The binder covers a mostly helical surface of a DUF86 domain-containing protein from Bacteroidota, where nonpolar side chains lie among histidines and charged residues. It is a helical minibinder of 82 residues.

Target sequence: MNAETNKYLFDIQASIDTIISHLDGVTDLQHYKKDAKTIDAVERRLAIIGEALWKADKINNTLPITNKIKIIGLRHILVHDYDLIDDEAIWTICKKYLPVLKTEVMDILSKQ

Starting binder sequence: QPKTFEEFLEEEYKSPAERRVIKLLMRKFIRNFFINDDDEGEEFAKAADEEDEFEYLAKLAKFVRKKNPKEFKKLVKEMKKQ

Folding the sequences together gives this model.
Amino acid sequence: MNAETNKYLFDIQASIDTIISHLDGVTDLQHYKKDAKTIDAVERRLAIIGEALWKADKINNTLPITNKIKIIGLRHILVHDYDLIDDEAIWTICKKYLPVLKTEVMDILSKQ
Amino acid sequence: QPKTFEEFLEEEYKSPAERRVIKLLMRKFIRNFFINDDDEGEEFAKAADEEDEFEYLAKLAKFVRKKNPKEFKKLVKEMKKQ
Repeated sequence: MNAETNKYLFDIQASIDTIISHLDGVTDLQHYKKDAKTIDAVERRLAIIGEALWKADKINNTLPITNKIKIIGLRHILVHDYDLIDDEAIWTICKKYLPVLKTEVMDILSKQ
Repeated sequence: QPKTFEEFLEEEYKSPAERRVIKLLMRKFIRNFFINDDDEGEEFAKAADEEDEFEYLAKLAKFVRKKNPKEFKKLVKEMKKQ
């Protein structure tokens, strides 16, 4: 595995763990919606994850990541000026897609 | 030549109502893409692997407009009444 690809995969892993930390104690969507600091932090980290995955994919487009295209798109749709994504969709990404991505990234990195 | 997504919208869609409806359709599409696993969303996502933010968003705007011609017209009429 290319060392630069591993760097981006590690950045994704660290960013997911940061989101998990920010969401610690955030028990549901209604609590999340009221927490502007957490919302901003999560959205920034999701954009970082999308950018890192895009860069990794450009180096190696065969990475076994199930939702790769959806996650890569986050780097552009999380632009606050355009208001293109709502808090429920962000919450869904965090609860549905990030756990799978974390497992997939950990598996890839374990085989290095 | 537009350099931002807002400049693109202003050039492509003359009225504020049209621009607001395009953003609304984009929001609905993005929501369905992540929440409902829409097959059309995945097909677009595969085609829209653009490095540039403007190019990605402009393609998405054109896609949702093209896929929703009747809904676009209906919502623009409703928005102008308000």

Every structure and outcome here is a computational prediction, and none comes from an assay. Each mutant is built from and compared with the parent, the best design so far. Substitutions are always in the binder.

## Mutant 1: I35V

In helix 2, binder Ile35 rests against target Glu88, Ala89 and Thr92. Is I35V predicted to give a better, worse or equivalent binder?

Result: Equivalent, so the parent stays. Val35 reaches only Ala89, while binder Arg31 gains packing against target Glu88, which may offset the shorter side chain.

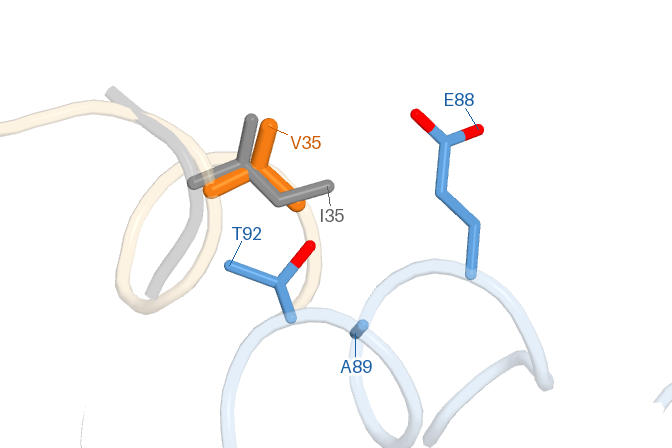
I35V beside target Glu88, Ala89 and Thr92, with the old side chain gray, the new one orange and target residues blue. Throughout, dashed lines are the polar contacts of just the one model drawn; some don't hold up in repeat predictions, and the text doesn't count them.

## Mutant 2: D49M+L57M

Binder loop residue Asp49 grazes target Trp54, Ile72 and Arg75, and Leu57 in helix 4 touches target Tyr82. Is D49M+L57M likely to gain or lose affinity?

Result: Neither; predicted affinity holds, and the parent stays. Met49 meets target Lys68, Ile69 and Ile72, with a backbone hydrogen bond to His76, while Met57 meets target Ile77 and His80. Binder Ala45 loses target Ile69, so contacts seem to be traded without net benefit.

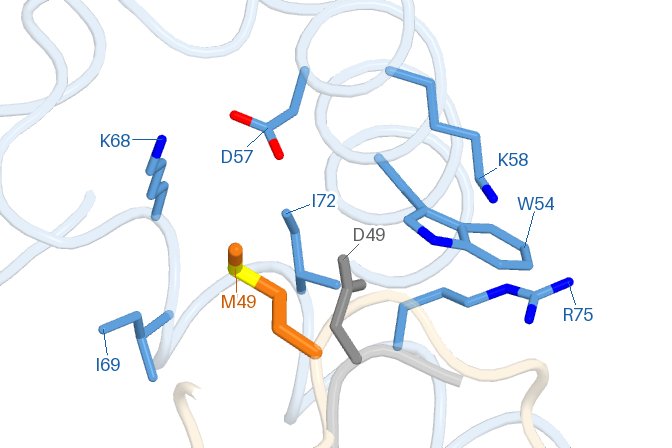
D49M among target Trp54, Lys68, Ile69, Ile72 and Arg75.

## Mutant 3: E53Q

Binder loop residue Glu53 lies against target His76 and Val79. Could E53Q give a tighter hold?

Result: No, the modelled hold stays similar, and the parent remains. Gln53 touches target His76 and His80, hydrogen-bonding to His80 and the His76 backbone. The negative charge appears dispensable in this parent.

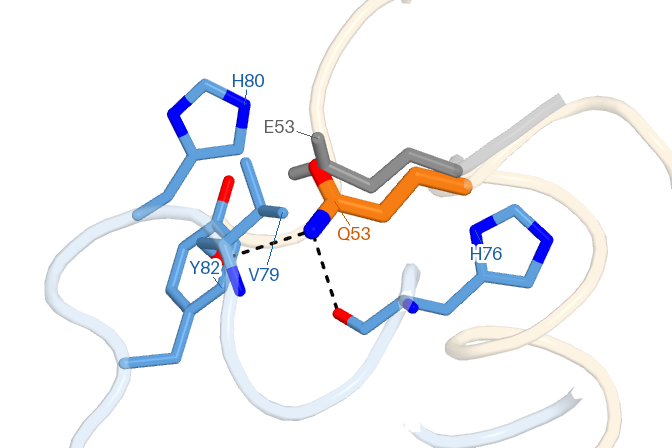
E53Q with target His76, Val79 and His80.

## Mutant 4: E53D

E53D shortens the same binder side chain beside target His76 and Val79, keeping its charge. Would it tighten or loosen the grip?

Result: Neither, by prediction, so Glu53 stays. Asp53 hydrogen-bonds to target His76 and His80, but binder Glu51 loses its backbone hydrogen bond to His76. Gain and loss may cancel.

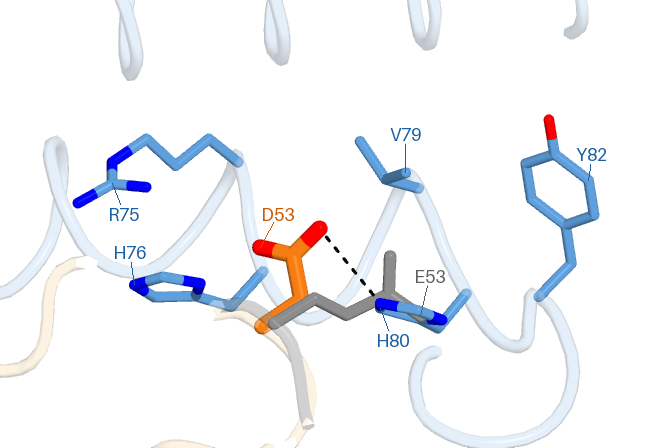
E53D near target Arg75, His76 and His80.

## Mutant 5: R31K

Binder Arg31 in helix 2 forms salt bridges with target Asp86 and Glu88. How is binding affected by R31K?

Result: Predicted binding hardly changes, and the parent stays. Lys31 lies against the same acidic residues and keeps the salt bridges, suggesting that either long, positive side chain can serve.

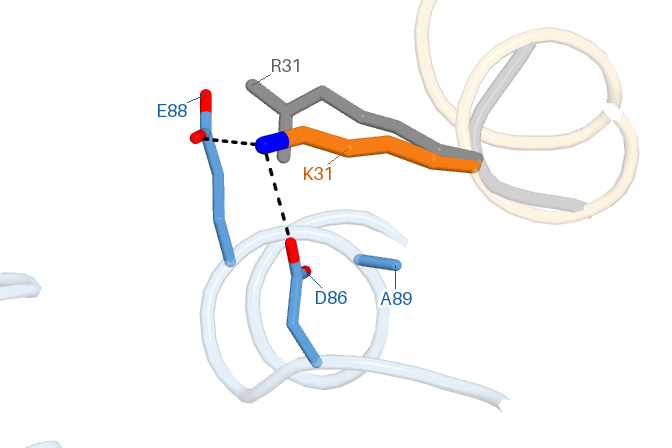
R31K with target Asp86, Glu88 and Ala89.

## Mutant 6: E6Q

Binder Glu6 in helix 1 leans on target Tyr82. Should E6Q be prioritized when choosing binders to make?

Result: Yes; predicted binding rises, and E6Q is carried forward. Gln6 only brushes Tyr82, so the contacts do not explain the gain. Removing a negative charge near the target's acidic Asp81 and Asp83 is one possible reason.

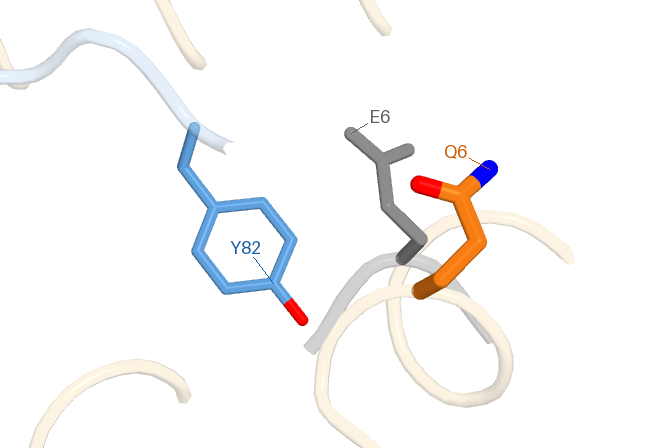
E6Q beside target Tyr82.

## Mutant 7: E42K+E53N

In this parent, binder Glu42 in helix 3 has no lasting target contact, while Glu53 touches target His76 and Val79. Does E42K+E53N make a better, worse or equivalent binder?

Result: A worse one is predicted, and the pair is dropped. Lys42 finds no stable partner, Asn53 exchanges its packing for a hydrogen bond to His76, and binder Asp49 loses a hydrogen bond to target Trp54. Either the reduced packing or the charge reversal could be responsible.

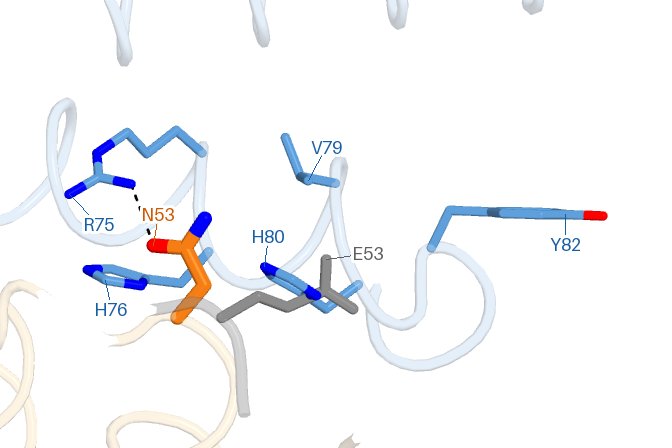
E53N with target His76, Val79 and His80.

## Mutant 8: F5D+Y56Q

Binder Phe5 in helix 1 contacts target Tyr82, and Tyr56 in helix 4 contacts target His76. Is F5D+Y56Q likely to gain or lose affinity?

Result: It is predicted to lose affinity, so the parent stays. Both new residues hydrogen-bond to target His80, and Asp5 also bonds to the backbone of target Asp81, bringing like charges close. Binder Glu53 and Leu57 lose packing as well. Repulsion and the removal of aromatic rings plausibly outweigh the new bonds.

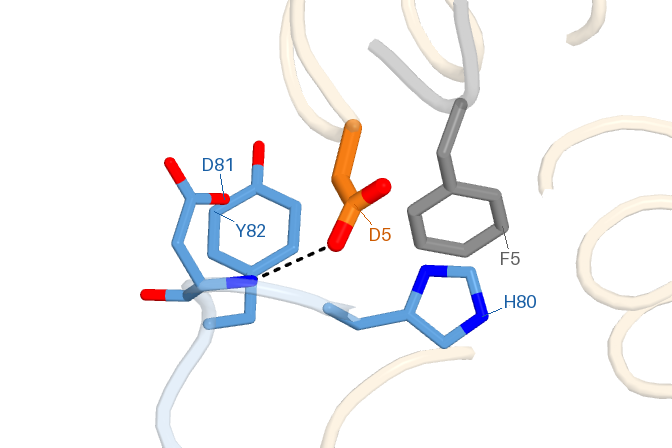
F5D near target His80, Asp81 and Tyr82, with the old binder overlaid on the new pose.

## Mutant 9: F34Y+E50L

Binder Phe34 in helix 2 nestles among target Lys70, Leu74, Ile77, Ile85 and Ile93. Binder loop residue Glu50 makes backbone hydrogen bonds to target Arg75 and His76. Could F34Y+E50L give a tighter hold?

Result: Yes, a tighter hold is predicted, and this becomes the parent. Tyr34 keeps much of the packing and hydrogen-bonds to the backbone of target Lys70 and Leu74. Leu50 covers target Ile69 and Ile72, its backbone bonding to Trp54 and His76. Binder Lys23 and Glu53 gain salt bridges to target Asp81 and Arg75, respectively. The hydroxyl and the nonpolar leucine may both help, but this mutant cannot separate them.

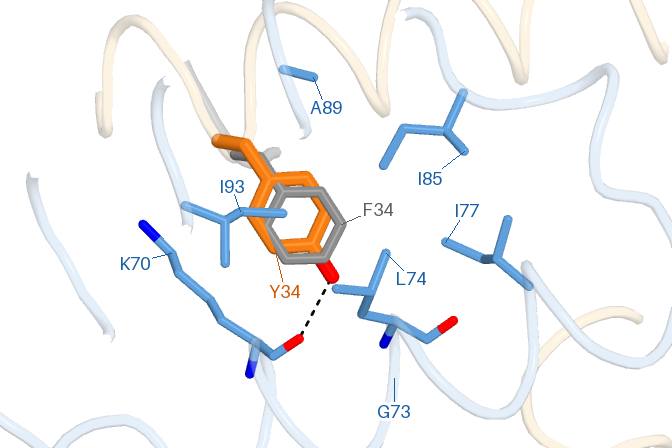
F34Y among target Lys70, Leu74, Ile77, Ile85 and Ile93.

## Mutant 10: L50R+E53L

Binder Leu50 covers target Ile69 and Ile72, while Glu53 pairs with target Arg75, touches His76 and hydrogen-bonds to His80. Would L50R+E53L tighten or loosen the grip?

Result: Loosen it greatly, by prediction, so the parent stays. Arg50 only skims target Asp57, Lys58 and Asn61. Leu53 lies against target Arg75, His76, Val79 and His80 without polar bonds. Each site probably gets unsuitable chemistry: charge at a nonpolar patch, and hydrocarbon at a polar one.

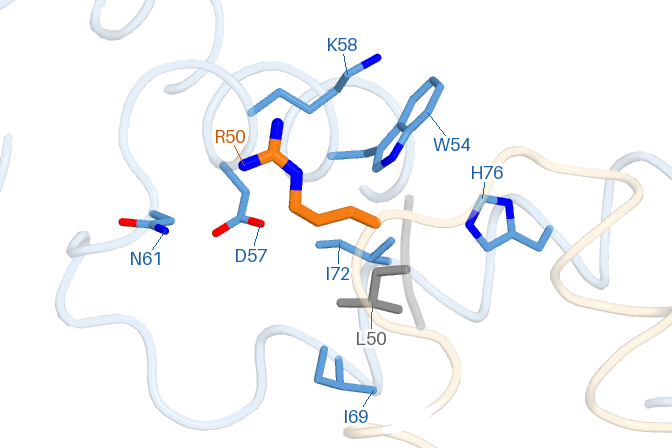
L50R with target Asp57, Lys58, Asn61, Ile69 and Ile72.

## Mutant 11: E51V+E53S

Binder loop residue Glu51 grazes target Trp54 and Lys58, while Glu53 engages target Arg75, His76 and His80. How is binding affected by E51V+E53S?

Result: Very negatively in the prediction, and neither is kept. Val51 just brushes His76, and Ser53 retains only its His76 contact. Binder Leu50 also loses its hold on target Trp54 and Ile69, suggesting that the loop as a whole sits less well.

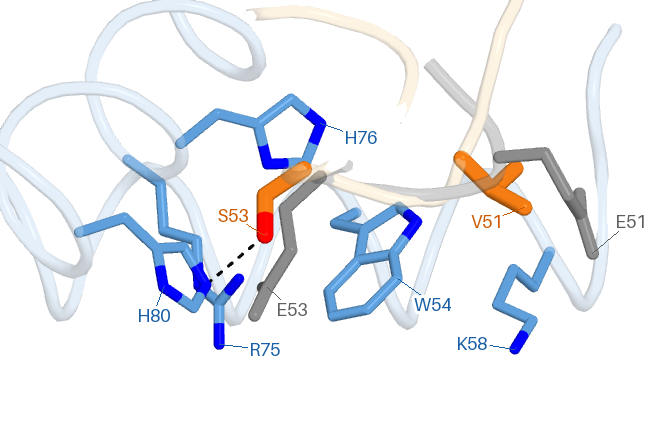
E51V+E53S with target Trp54, Lys58, Arg75, His76 and His80.

## Mutant 12: R27K+Y34F

In helix 2, binder Arg27 touches target Leu84, and Tyr34 hydrogen-bonds to the backbone of target Lys70 and Leu74. Does R27K+Y34F deserve priority?

Result: No; computed binding falls, and the parent stays. Lys27 still touches Leu84. Phe34 fills the pocket but lacks the hydroxyl's bonds, a plausible cause of the decline even though binder Asp37 gains polar contacts with target Lys96 and Tyr97.

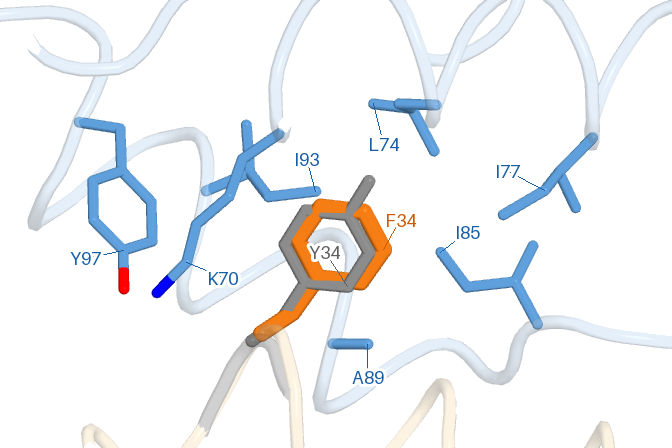
Y34F among target Lys70, Leu74, Ile85 and Tyr97.

## Mutant 13: R31Y+D37W

Binder Arg31 forms salt bridges with target Asp86 and Glu88, as binder loop residue Asp37 does with target Lys70. Is R31Y+D37W a better, worse or equivalent binder?

Result: A far worse one is predicted, and it is set aside. Tyr31 touches and hydrogen-bonds to Glu88, while Trp37 makes no lasting contact. Losing the charge pairs probably explains the drop, though each substitution's share is unknown.

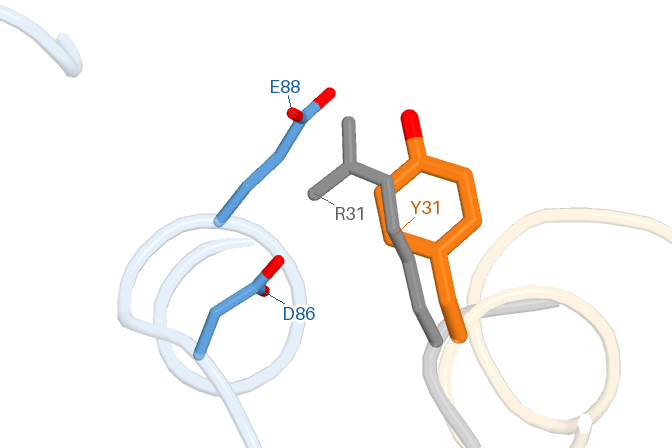
R31Y beside target Asp86 and Glu88.

## Mutant 14: Y34F

Binder Tyr34 sits against target Lys70, Ile85 and Ile93 and bonds to the backbone of Lys70 and Leu74. Is Y34F alone likely to gain or lose affinity?

Result: It is expected to lose affinity, so Tyr34 stays. Phe34 keeps the backbone hydrogen bond to target Tyr97 and adds packing against Leu74 and Ile77. Because only the hydroxyl is removed, its hydrogen bonds appear to be worth more than that extra packing.

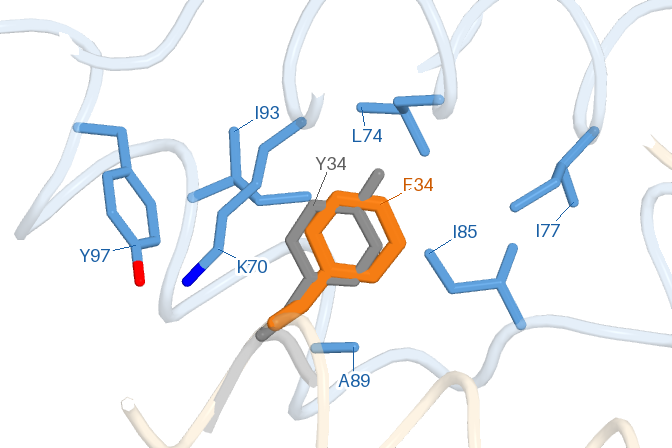
Y34F with target Lys70, Leu74, Ile77, Ile85 and Ile93.

## Mutant 15: D37L+E53P

Binder Asp37 pairs with target Lys70, and Glu53 pairs with target Arg75 and hydrogen-bonds to His80. Could D37L+E53P give a tighter hold?

Result: No, the modelled hold is looser, and the parent remains. Leu37 scarcely reaches Lys70, and Pro53 touches target His76 and His80 without polar bonds. Nonpolar contact seems a poor replacement for these salt bridges.

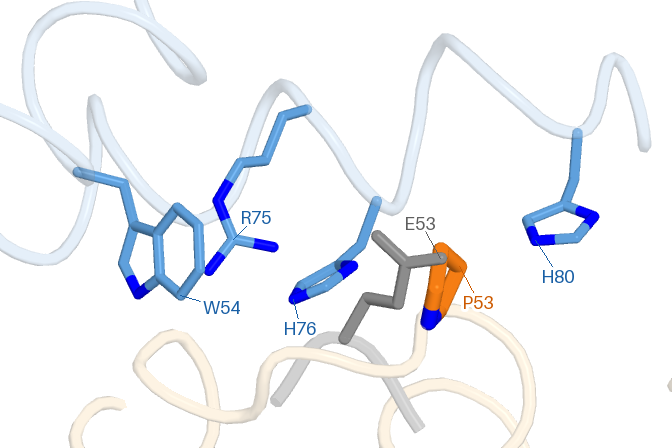
E53P near target Trp54, Arg75, His76 and His80.

## Mutant 16: R27K+E51D

Binder Arg27 rests on target Leu84, and Glu51 lightly contacts target Trp54 and Lys58. Would R27K+E51D tighten or loosen the grip?

Result: Tighten it, by prediction, and both substitutions enter the parent. Lys27 and Asp51 keep the same charges and partners as before, so the contacts offer no explanation, and neither substitution can take sole credit.

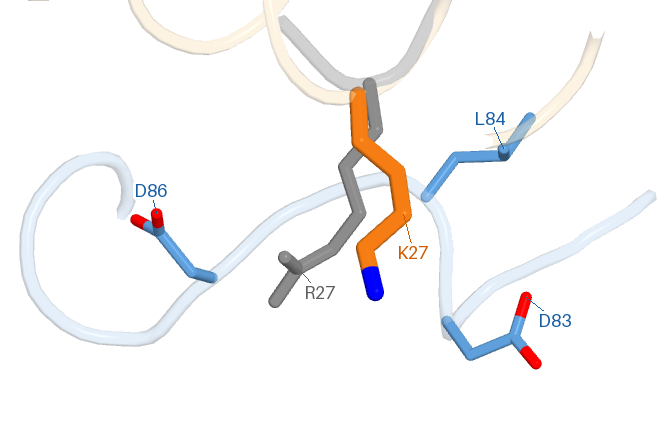
R27K with target Asp83, Leu84 and Asp86.

## Mutant 17: R31N+D51I

Binder Arg31 pairs with target Asp86 and Glu88, while Asp51 grazes target Trp54 and Lys58. How is binding affected by R31N+D51I?

Result: Negatively, with a large predicted loss, so the parent stays. Asn31 hydrogen-bonds to the backbone of target Leu84 and Asp86, and Ile51 only brushes Trp54. Binder Lys27 gains a salt bridge to Asp86, but binder Lys23, Ile35 and Leu50 each lose some contact. The missing charge at 31, a disturbed loop, or both may be responsible.

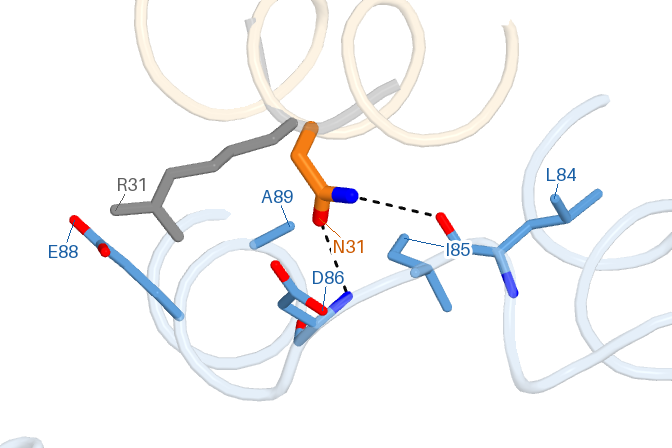
R31N among target Leu84, Ile85, Asp86 and Glu88.

## Mutant 18: A45M+L50I

Binder Ala45 in helix 3 touches target Ile69, and Leu50 covers target Ile69 and Ile72. Should A45M+L50I be prioritized?

Result: There is no particular reason to; predicted binding is about the same, and the parent stays. Met45 additionally reaches target Lys70, and Ile50 adds target Lys68 while keeping the backbone hydrogen bonds. This patch may already be adequately covered.

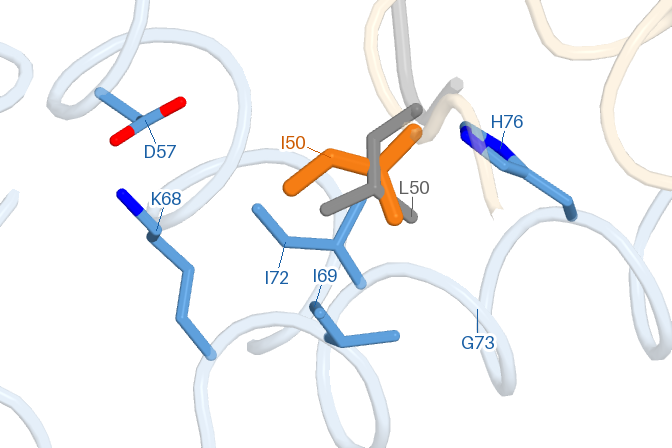
L50I with target Lys68, Ile69, Ile72 and His76.

## The final design and the target's preferences

The best design overall is mutant 16, which carries E6Q+R27K+F34Y+E50L+E51D. It is predicted to bind far better than the starting design, and its interface is modelled with confidence.

Final binder sequence: QPKTFQEFLEEEYKSPAERRVIKLLMKKFIRNFYINDDDEGEEFAKAADLDDEFEYLAKLAKFVRKKNPKEFKKLVKEMKKQ

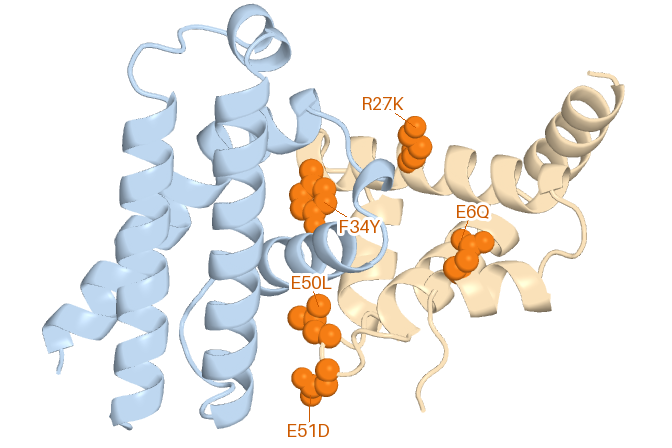
The whole final complex, with the target pale blue, the binder pale orange and side chains that differ from the start as orange spheres.

The predictions favor an interface built around binder helix 2. Its Met26 and Ile30 supply nonpolar contact around target Leu84, while position 35 accepts isoleucine or valine. At 34, tyrosine is preferred to phenylalanine, apparently because it combines ring packing with hydrogen bonds to the target backbone. At 31, arginine or lysine suits target Asp86 and Glu88.

In the binder's loops, the predictions favor leucine or isoleucine at 50 against target Ile69 and Ile72, aspartate at 37 near target Lys70 and Lys96, and glutamate at 53 beside target Arg75 and His80. Glutamine and aspartate also serve at 53 in the starting design. Binder Gln6, and Lys27 together with Asp51, are favored for reasons the contacts leave open.

The predictions argue against removing the charge at binder positions 31 or 37, placing arginine at 50, making 51 nonpolar, putting asparagine, serine, leucine or proline at 53, and exchanging the aromatic rings at 5 and 56 for smaller polar groups. All of these warnings come from paired substitutions, so each is less certain than the preference for Tyr34 or Gln6, which single substitutions isolate.